# Designing a minibinder for the ATP synthase epsilon chain

A lone tyrosine is the only aromatic residue in this site on the ATP synthase epsilon chain of Gammaproteobacteria. The rest is mostly helical surface, mixing aliphatic side chains with threonines and lysines.

Target sequence: MSLELTIVSTERSIYKGQVSAVFAVGREGGFEIRPGHSHFLTCIETGHIYYDEVGKKQRQGLFVQGGLLEATPTSVIAVLDTAILTSEIDEEKEKEAILKATAALKHSGKINYSAALSELKESTTKLAILKELMQRRKH

Starting binder, 73 residues: MKKFKDEIEKDLDELEKIAGPDDPLVKEAKNQAEVYIDLIESEEDVKVKKQLKKVIKKLLKGTKGELKEKKKQ

Predicted starting complex, target first:
């Protein structure tokens, strides 16, 4: 059996299709949804959504920042505040952002420190997603 | 560089002992460490490498403190 996965944001429809598994990050940590999973609703934290399309070997993924996910035994719908496809992640831009935030942490006051930590969390998450999906492609 | 990686892995093991491998803060710290190590290895400027090393060590220390406070509650 499969799940019907629908991913939308406030700006666009991102994905709709049949998948065998969905992986996401909530407030309690990472979780996995497979066909037949009981009904639940949860908030999505800054992190990832990965999914395995039926009939394809390559896992797909995106960076997400806020939203809601609802699962039933046959469906998953994710309504996201921010969603960035892995193809849209600019690796060099994220590396530069990490370097800039690192320098800011050396000289920052409280306000700049919090912003630098938030930037680090965002950019390190994006790079971790790229690394995970690239490593899986080579297998 | 191998010595630095061993220090980071030891720090991550300590976090894991406090809160377990599935704790969201432990997973986040592992992601941060992995990304910083990759950046340090690819960076050629010695001043930038030193800064990256300092900050990741500081971040892991901060996470350790956060996890210990969480455990007391």
């Amino acid at each position: 059996m499969s799940l019907e996965l629908t991913i939308v944001s406030t700006e666009r429809s991102i994905y709709k299709g049949q998948v065998s598994a969905v992986f996401a990050v909530g407030r309690e940590g990472g979780f996995e949804i497979r066909p037949g999973h009981s009904h639940f609703l949860t908030c999505i934290e800054t992190g990832h959504i990965y999914y395995d399309e039926v009939g394809k070997k390559q896992r797909q993924g995106l960076f997400v920042q806020g939203g809601l996910l609802e699962a039933t035994p046959t469906s998953v719908i994710a309504v996201l505040d921010t969603a960035i496809l892995t193809s849209e992640i600019d690796e060099e831009k994220e590396k530069e952002a990490i370097l800039k935030a690192t320098a800011a942490l050396k000289h920052s006051g409280k306000i700049n420190y919090s912003a630098a930590l938030s930037e680090l969390k965002e950019s390190t998450t994006k790079l971790a997603i790229l690394k995970e999906l690239m490593q899986r492609r080579k297998h | 560089m191998k010595k630095f990686k061993d220090e980071i892995e030891k720090d991550l093991d300590e976090l894991e002992k406090i809160a377990g491998p599935d704790d969201p803060l432990v997973k986040e710290a592992k992601n941060q460490a992995e990304v910083y190590i990759d950046l340090i290895e690819s960076e050629e400027d010695v001043k930038v490498k030193k800064q990256l090393k300092k900050v990741i060590k500081k971040l892991l220390k901060g996470t350790k403190g956060e996890l210990k406070e969480k455990k007391k509650q």

All structures and binding outcomes here are computational predictions, and none has been measured.

The binder meets the target with its second and third helices. Each trial makes several replacements in the incumbent, the best design so far. Replaced residues always belong to the binder, and the partners named for them belong to the target.

## Trial 1

The replacements are E28→D/E34→Q/L52→F/K58→L. In the starting binder, E28 lies against target K121, E34 forms a salt bridge with K131, L52 rests on L99 and T102, and K58 grazes L105 and Y113.

The variant is predicted to bind more weakly and has no reliable placement on the target. Neutralizing E34 may cost a useful charge pair, but its effect cannot be separated from the others.

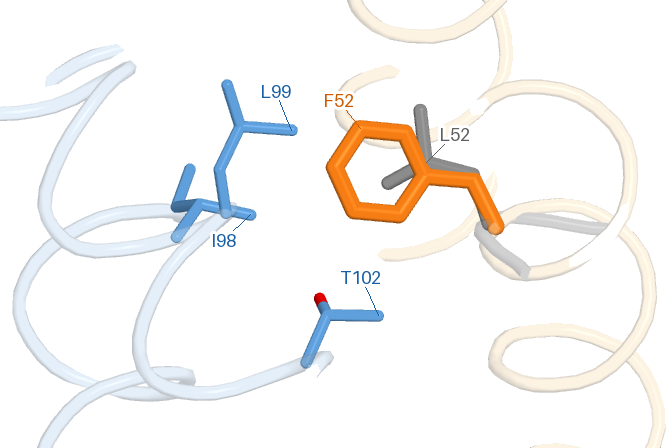
L52→F is overlaid on the incumbent's pose near target I98, L99 and T102, with the old side chain gray, the new one orange and target residues blue. In every panel, a dashed line is a polar contact in that particular model; the text counts only contacts that most of the models share.

## Trial 2

E28→K/Y36→W/L39→Q alters helix 2. E28 touches target K121, Y36 contacts I98 and L120 and hydrogen-bonds to T102, and L39 leans on K95 and I98.

Predicted binding is reduced, and the binding geometry is uncertain. A lysine facing K121 could be repelled, while glutamine offers a poorer match than leucine for nonpolar I98.

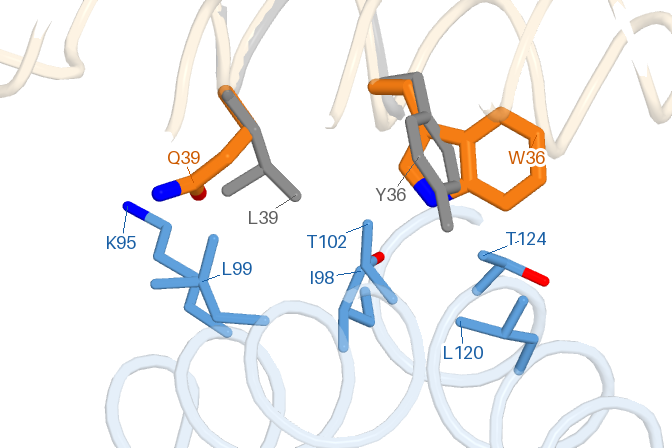
Y36→W/L39→Q is overlaid on the incumbent's pose near target K95, I98, T102 and L120.

## Trial 3

Next comes E28→Q/V35→A/D38→S/V48→I. Besides the E28 contact with target K121, this involves V35 on T124 and L127, the D38 salt bridge to K131, and V48 at the fringe of L99.

The modelled interaction gets weaker, with no dependable pose. Shortening V35 and removing the charge of D38 plausibly loosen neighboring turns of helix 2.

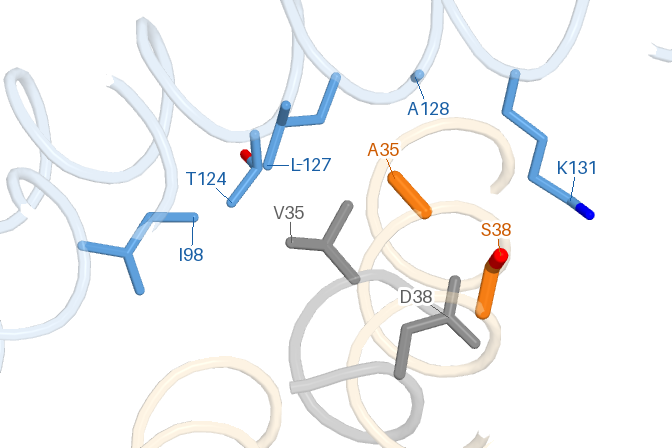
V35→A/D38→S is shown with target T124, L127, A128 and K131.

## Trial 4

In E34→T/V35→R/Y36→W/V55→T, the outgoing E34 pairs with target K131, V35 covers T124 and L127, Y36 touches I98, T102 and L120, and V55 sits on T102.

Predicted binding is essentially unchanged, so the starting binder stays. The pose shifts: R35 hydrogen-bonds to target T125, W36 spans I98, L120 and T124, and binder E28 gains a salt bridge to K121. Meanwhile T34 has no steady partner, T55 only brushes T102, and binder L39 leaves K95 and I98. Gains and losses seem to cancel.

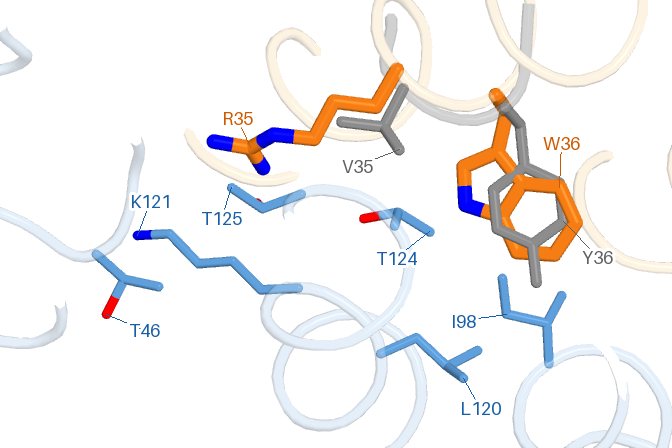
V35→R/Y36→W is shown near target I98, L120, T124 and T125, with the old binder laid onto the new pose.

## Trial 5

P24→Q/V48→W/Q51→Y/V55→Q enlarges each side chain it touches. P24 meets target loop residue G29, V48 skims L99, Q51 lies along T102, A103 and K106, and V55 contacts T102.

This is a poorer predicted binder, and its position is unresolved. Added bulk along helix 3 may prevent a close approach to the target helix.

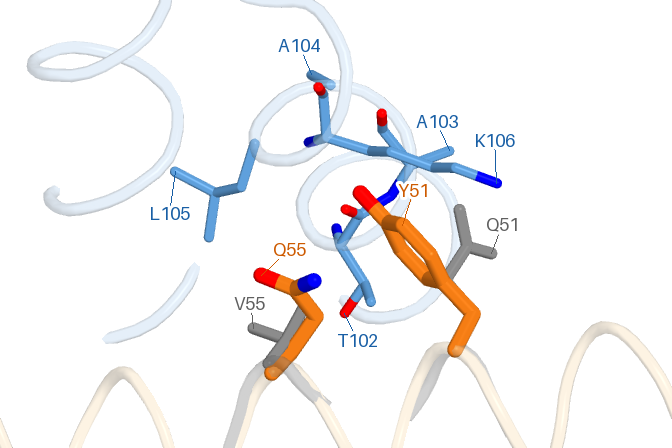
Q51→Y/V55→Q is overlaid on the incumbent's pose near target T102, A103 and K106.

## Trial 6

E34→H/D38→Q/Q51→M replaces the acids paired with target K131 and the glutamine beside T102, A103 and K106.

The set is expected to reduce affinity, and no trustworthy complex emerges. K131 is left without either acidic partner, a possible cause, though M51 could also contribute.

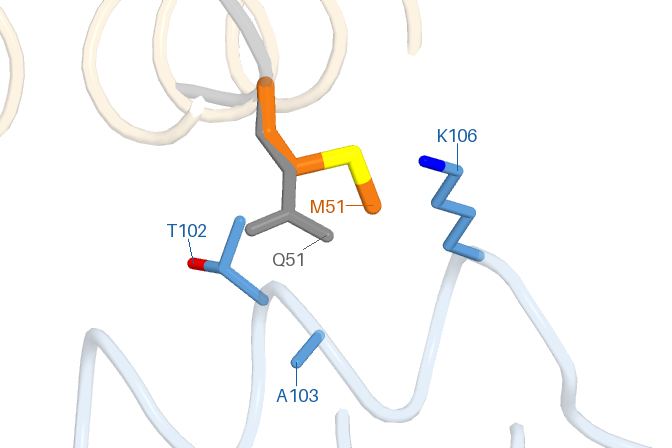
Q51→M is overlaid on the incumbent's pose beside target T102, A103 and K106.

## Trial 7

With E28→N/Y36→H/L39→F, the contacts at stake are E28 with target K121, Y36 with I98, T102 and L120, and L39 with K95 and I98.

The design is predicted to bind more weakly, without a well-defined pose. Histidine is smaller and more polar than tyrosine and may cover the patch around I98 less well.

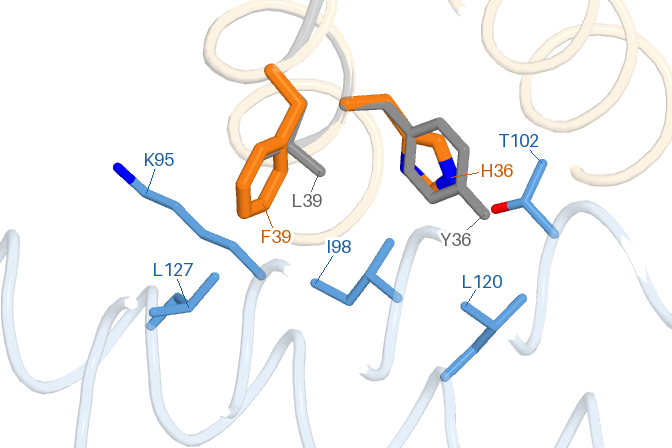
Y36→H/L39→F is overlaid on the incumbent's pose near target K95, I98, L120 and L127.

## Trial 8

The replacements are N31→D/E34→L/Q51→A/L52→E. N31 touches target A128, E34 pairs with K131, Q51 reaches T102, A103 and K106, and L52 covers L99 and T102.

Predicted binding is reduced, and the placement is again unreliable. Glutamate at 52 would put a charge against hydrophobic L99, which is probably costly.

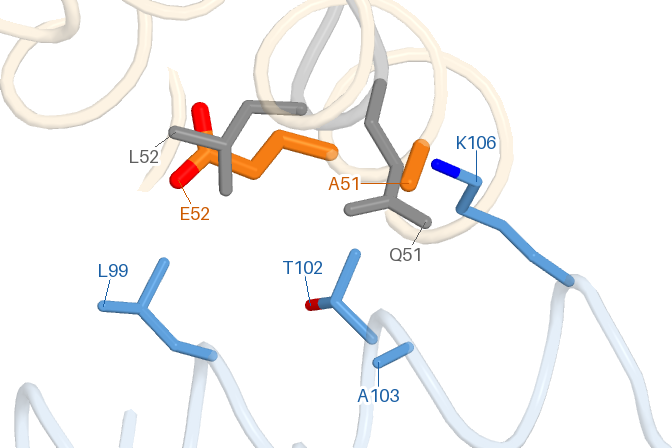
Q51→A/L52→E is shown with target L99, T102, A103 and K106.

## Trial 9

E7→Q/Q32→H/V55→G/K58→F reaches into helices 1, 2 and 3. E7 has no steady partner, Q32 rests on target T124, V55 rests on T102, and K58 makes glancing contact with L105 and Y113.

The variant is predicted to bind far more tightly and becomes the incumbent. In a shifted pose, F58 packs against target T102, L105 and K106, while H32 keeps T124 and adds a hydrogen bond to T125. Binder E28 forms a salt bridge with K121, and Y36 hydrogen-bonds to T124. Q7 stays out of the interface.

G55 hardly touches the target, but losing its side chain may let the helices approach and seat the phenylalanine ring. The credit belongs to the set.

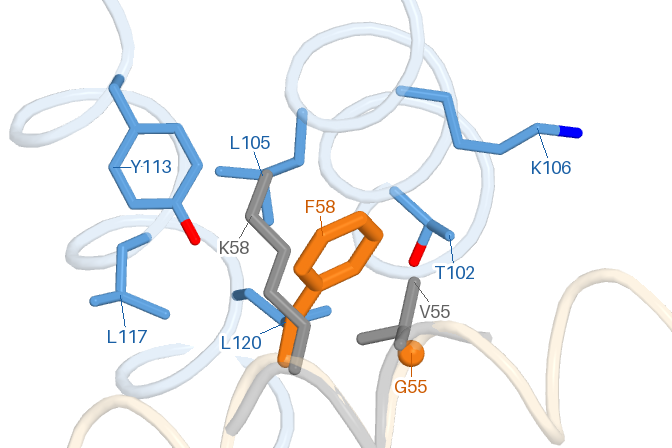
K58→F/V55→G is shown near target T102, L105, K106 and L120, with the old binder laid onto the new pose.

## Trial 10

E28→D/L39→Y/Q51→N/F58→L acts on the new incumbent. E28 pairs with target K121, L39 lightly touches K95, I98 and L127, Q51 contacts T102 and hydrogen-bonds to the L99 backbone, and F58 covers T102, L105 and K106.

The modelled interaction gets much weaker, with no credible pose. Leucine lacks the broad face of the ring, and the shorter D28 and N51 may fall short of their partners.

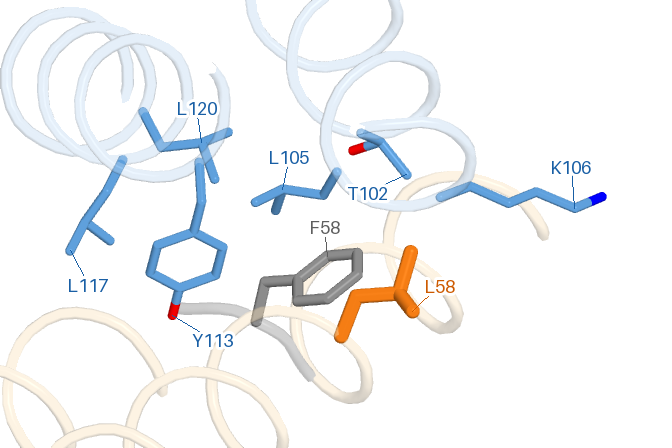
F58→L is shown with target T102, L105, K106 and Y113.

## Trial 11

L52→F/K54→E/L59→Q is confined to helix 3. L52 lies on target L99, K54 against K106, and L59 against L120, K121 and T124.

Predicted binding is improved, and these replacements are carried forward. E54 forms a salt bridge with target K106, F52 reaches I98 as well as L99, and Q59 retains only K121. Turning a pair of like charges into an attractive pair is an appealing explanation, though it is not isolated. The gain comes despite binder E43 losing its salt bridge to K95.

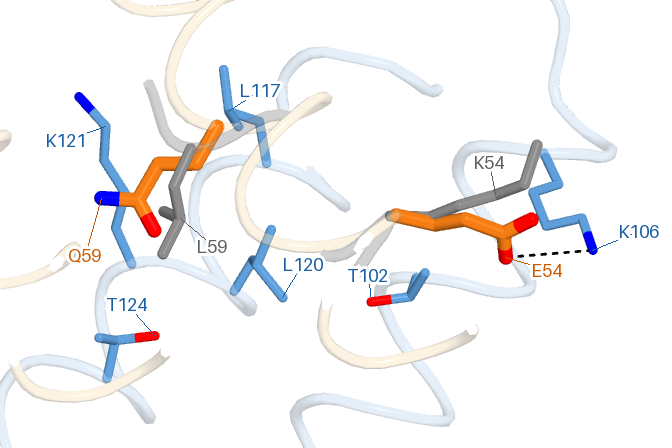
L59→Q/K54→E is shown with target K106, L120, K121 and T124.

## Trial 12

The set is Q7→E/H32→Q/Y36→F/Q59→F. Q7 is outside the interface, H32 contacts target K121 and T124 and hydrogen-bonds to T125, Y36 lies on I98 and T124, and Q59 touches K121.

This is a much poorer predicted binder. Q32 hydrogen-bonds to target T124 but loses T125, F36 trades I98 for L120, and F59 settles on L117 and L120. Binder P24, V35 and L39 also lose contacts, suggesting that the new aromatic packing fails to compensate for a less snug helix 2.

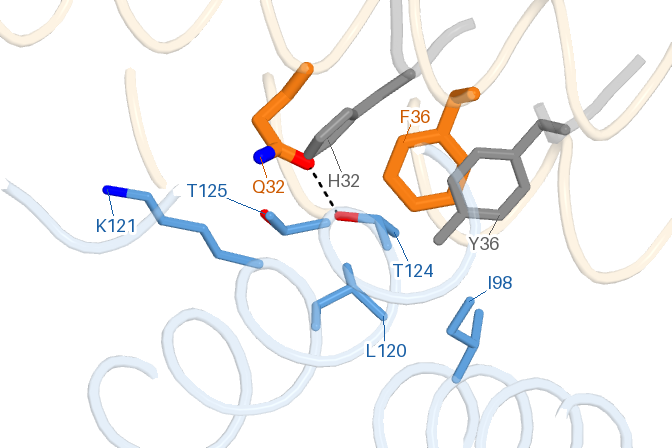
H32→Q/Y36→F is shown with target I98, L120, T124 and T125.

## Trial 13

E28→Q/V48→A/Q51→L/F52→L changes the acid paired with target K121 and the cluster around L99, where F52 also touches I98.

Predicted binding stays about level, and the incumbent is kept. Q28 only grazes target K121 and T125. A48, L51 and L52 all contact L99, L51 adds T102, and binder E43 regains K95. Various side chains can apparently cover L99, and neither F52 nor the E28 charge looks essential in this combination.

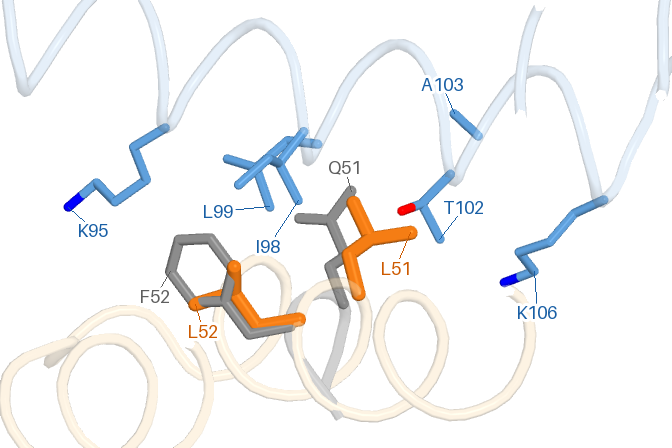
Q51→L/F52→L is shown with target I98, L99 and T102.

## Trial 14

In H32→Q/F52→L/F58→W/Q59→V, the outgoing H32 engages target K121, T124 and T125, F52 covers I98 and L99, F58 covers T102, L105 and K106, and Q59 meets K121.

The replacements are expected to reduce affinity sharply. Q32 keeps only target T124, W58 loses T102, V59 moves to L117, and binder E66 loses its salt bridge with K121. Since L52 was tolerated in trial 13, suspicion falls on the other positions. Tryptophan may be too large to sit as phenylalanine does.

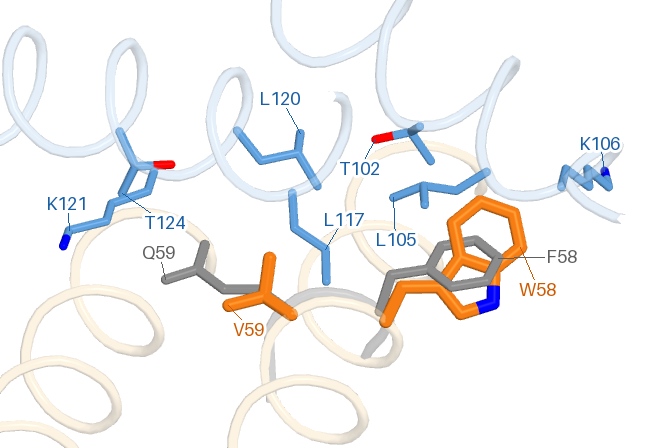
F58→W/Q59→V is shown with target T102, L105, K106, L117 and K121.

## Trial 15

L25→E/D45→N/K61→E concerns the periphery. L25 brushes target K121, loop residue D45 has no steady partner, and K61 skims Y113.

The modelled interaction is about as strong as before, so the incumbent stands. None of the new side chains holds a contact, and binder E28 loses its salt bridge to K121. Added acids seem to offer little without a partner.

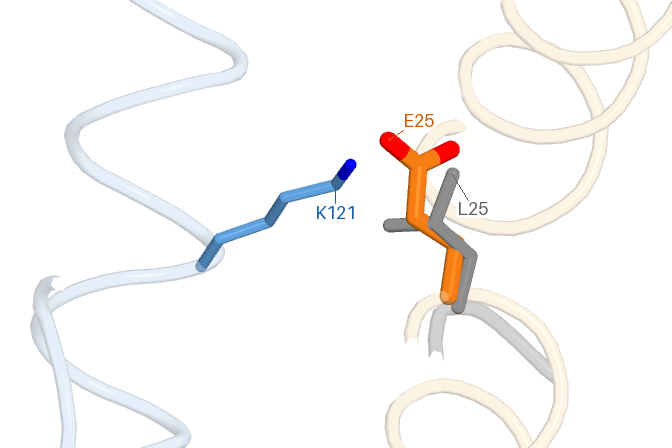
L25→E is shown beside target K121.

## Trial 16

E28→Q/G55→W/Q59→I/E66→I centers on target K121, which pairs with E28 and E66 and touches Q59. G55 lies just within reach of T102 and L120.

Predicted binding is greatly reduced, and no convincing pose is found. Q28 was tolerated earlier, but now K121 loses both acids. Tryptophan may also wedge the helices apart where glycine left room.

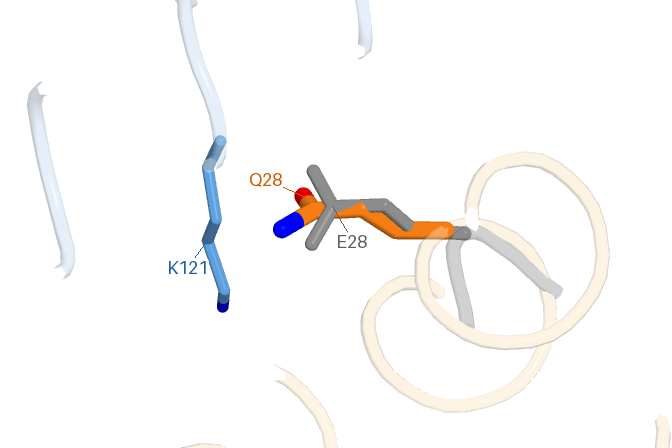
E28→Q is overlaid on the incumbent's pose beside target K121.

## Trial 17

The replacements are P24→H/H32→N/D38→E/E54→F. P24 touches target G29, H32 engages K121, T124 and T125, and D38 and E54 form salt bridges with K131 and K106, respectively.

The variant is predicted to bind more weakly. H24 moves to target V25, N32 bonds to T124 but misses T125, and E38 touches K131 while binder E34 takes over the salt bridge. F54 lies on T102, L105 and K106, and binder F58 loses T102. The rings may compete for one patch, at the price of the K106 charge pair.

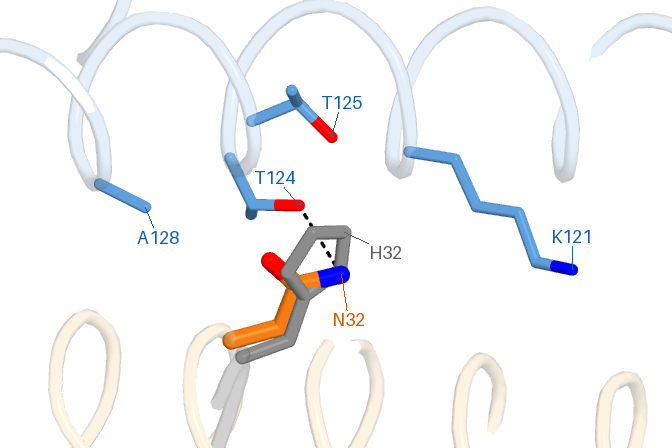
H32→N is shown with target K121, T124, T125 and A128.

## What this target wants from a binder

The best design comes from trial 11 and carries E7→Q/Q32→H/L52→F/K54→E/V55→G/K58→F/L59→Q. Its interface is confidently modelled, and it is predicted to bind far more tightly than the starting binder.

Final sequence: MKKFKDQIEKDLDELEKIAGPDDPLVKEAKNHAEVYIDLIESEEDVKVKKQFKEGIKFQLKGTKGELKEKKKQ

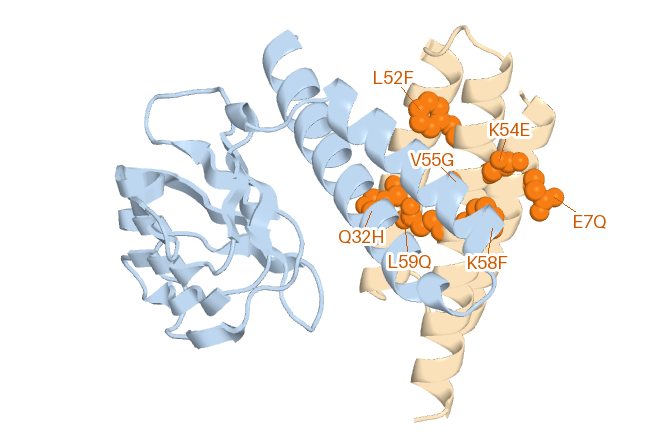
The final complex shows the target in pale blue, the binder in pale orange and side chains that differ from the start as orange spheres.

The predictions favor phenylalanine at binder position 58, against target T102, L105 and K106, with glycine nearby at 55. They also favor histidine at 32, hydrogen-bonded to T125. Every variant that gives up F58 or H32 is a poorer predicted binder, although other replacements always accompany the loss.

Binder V35, Y36 and L39 supply largely nonpolar packing across target I98, T124 and L127, while leucine or phenylalanine at 52 covers L99. Acids suit the surrounding target lysines: E54 for K106, D38 for K131, and E28 and E66 for K121, although the E28 pair appears dispensable.

The models argue against bulk at 55, leucine or tryptophan at 58, an amide at 32, a charge facing L99, and removing all the acidic partners of K121 or K131.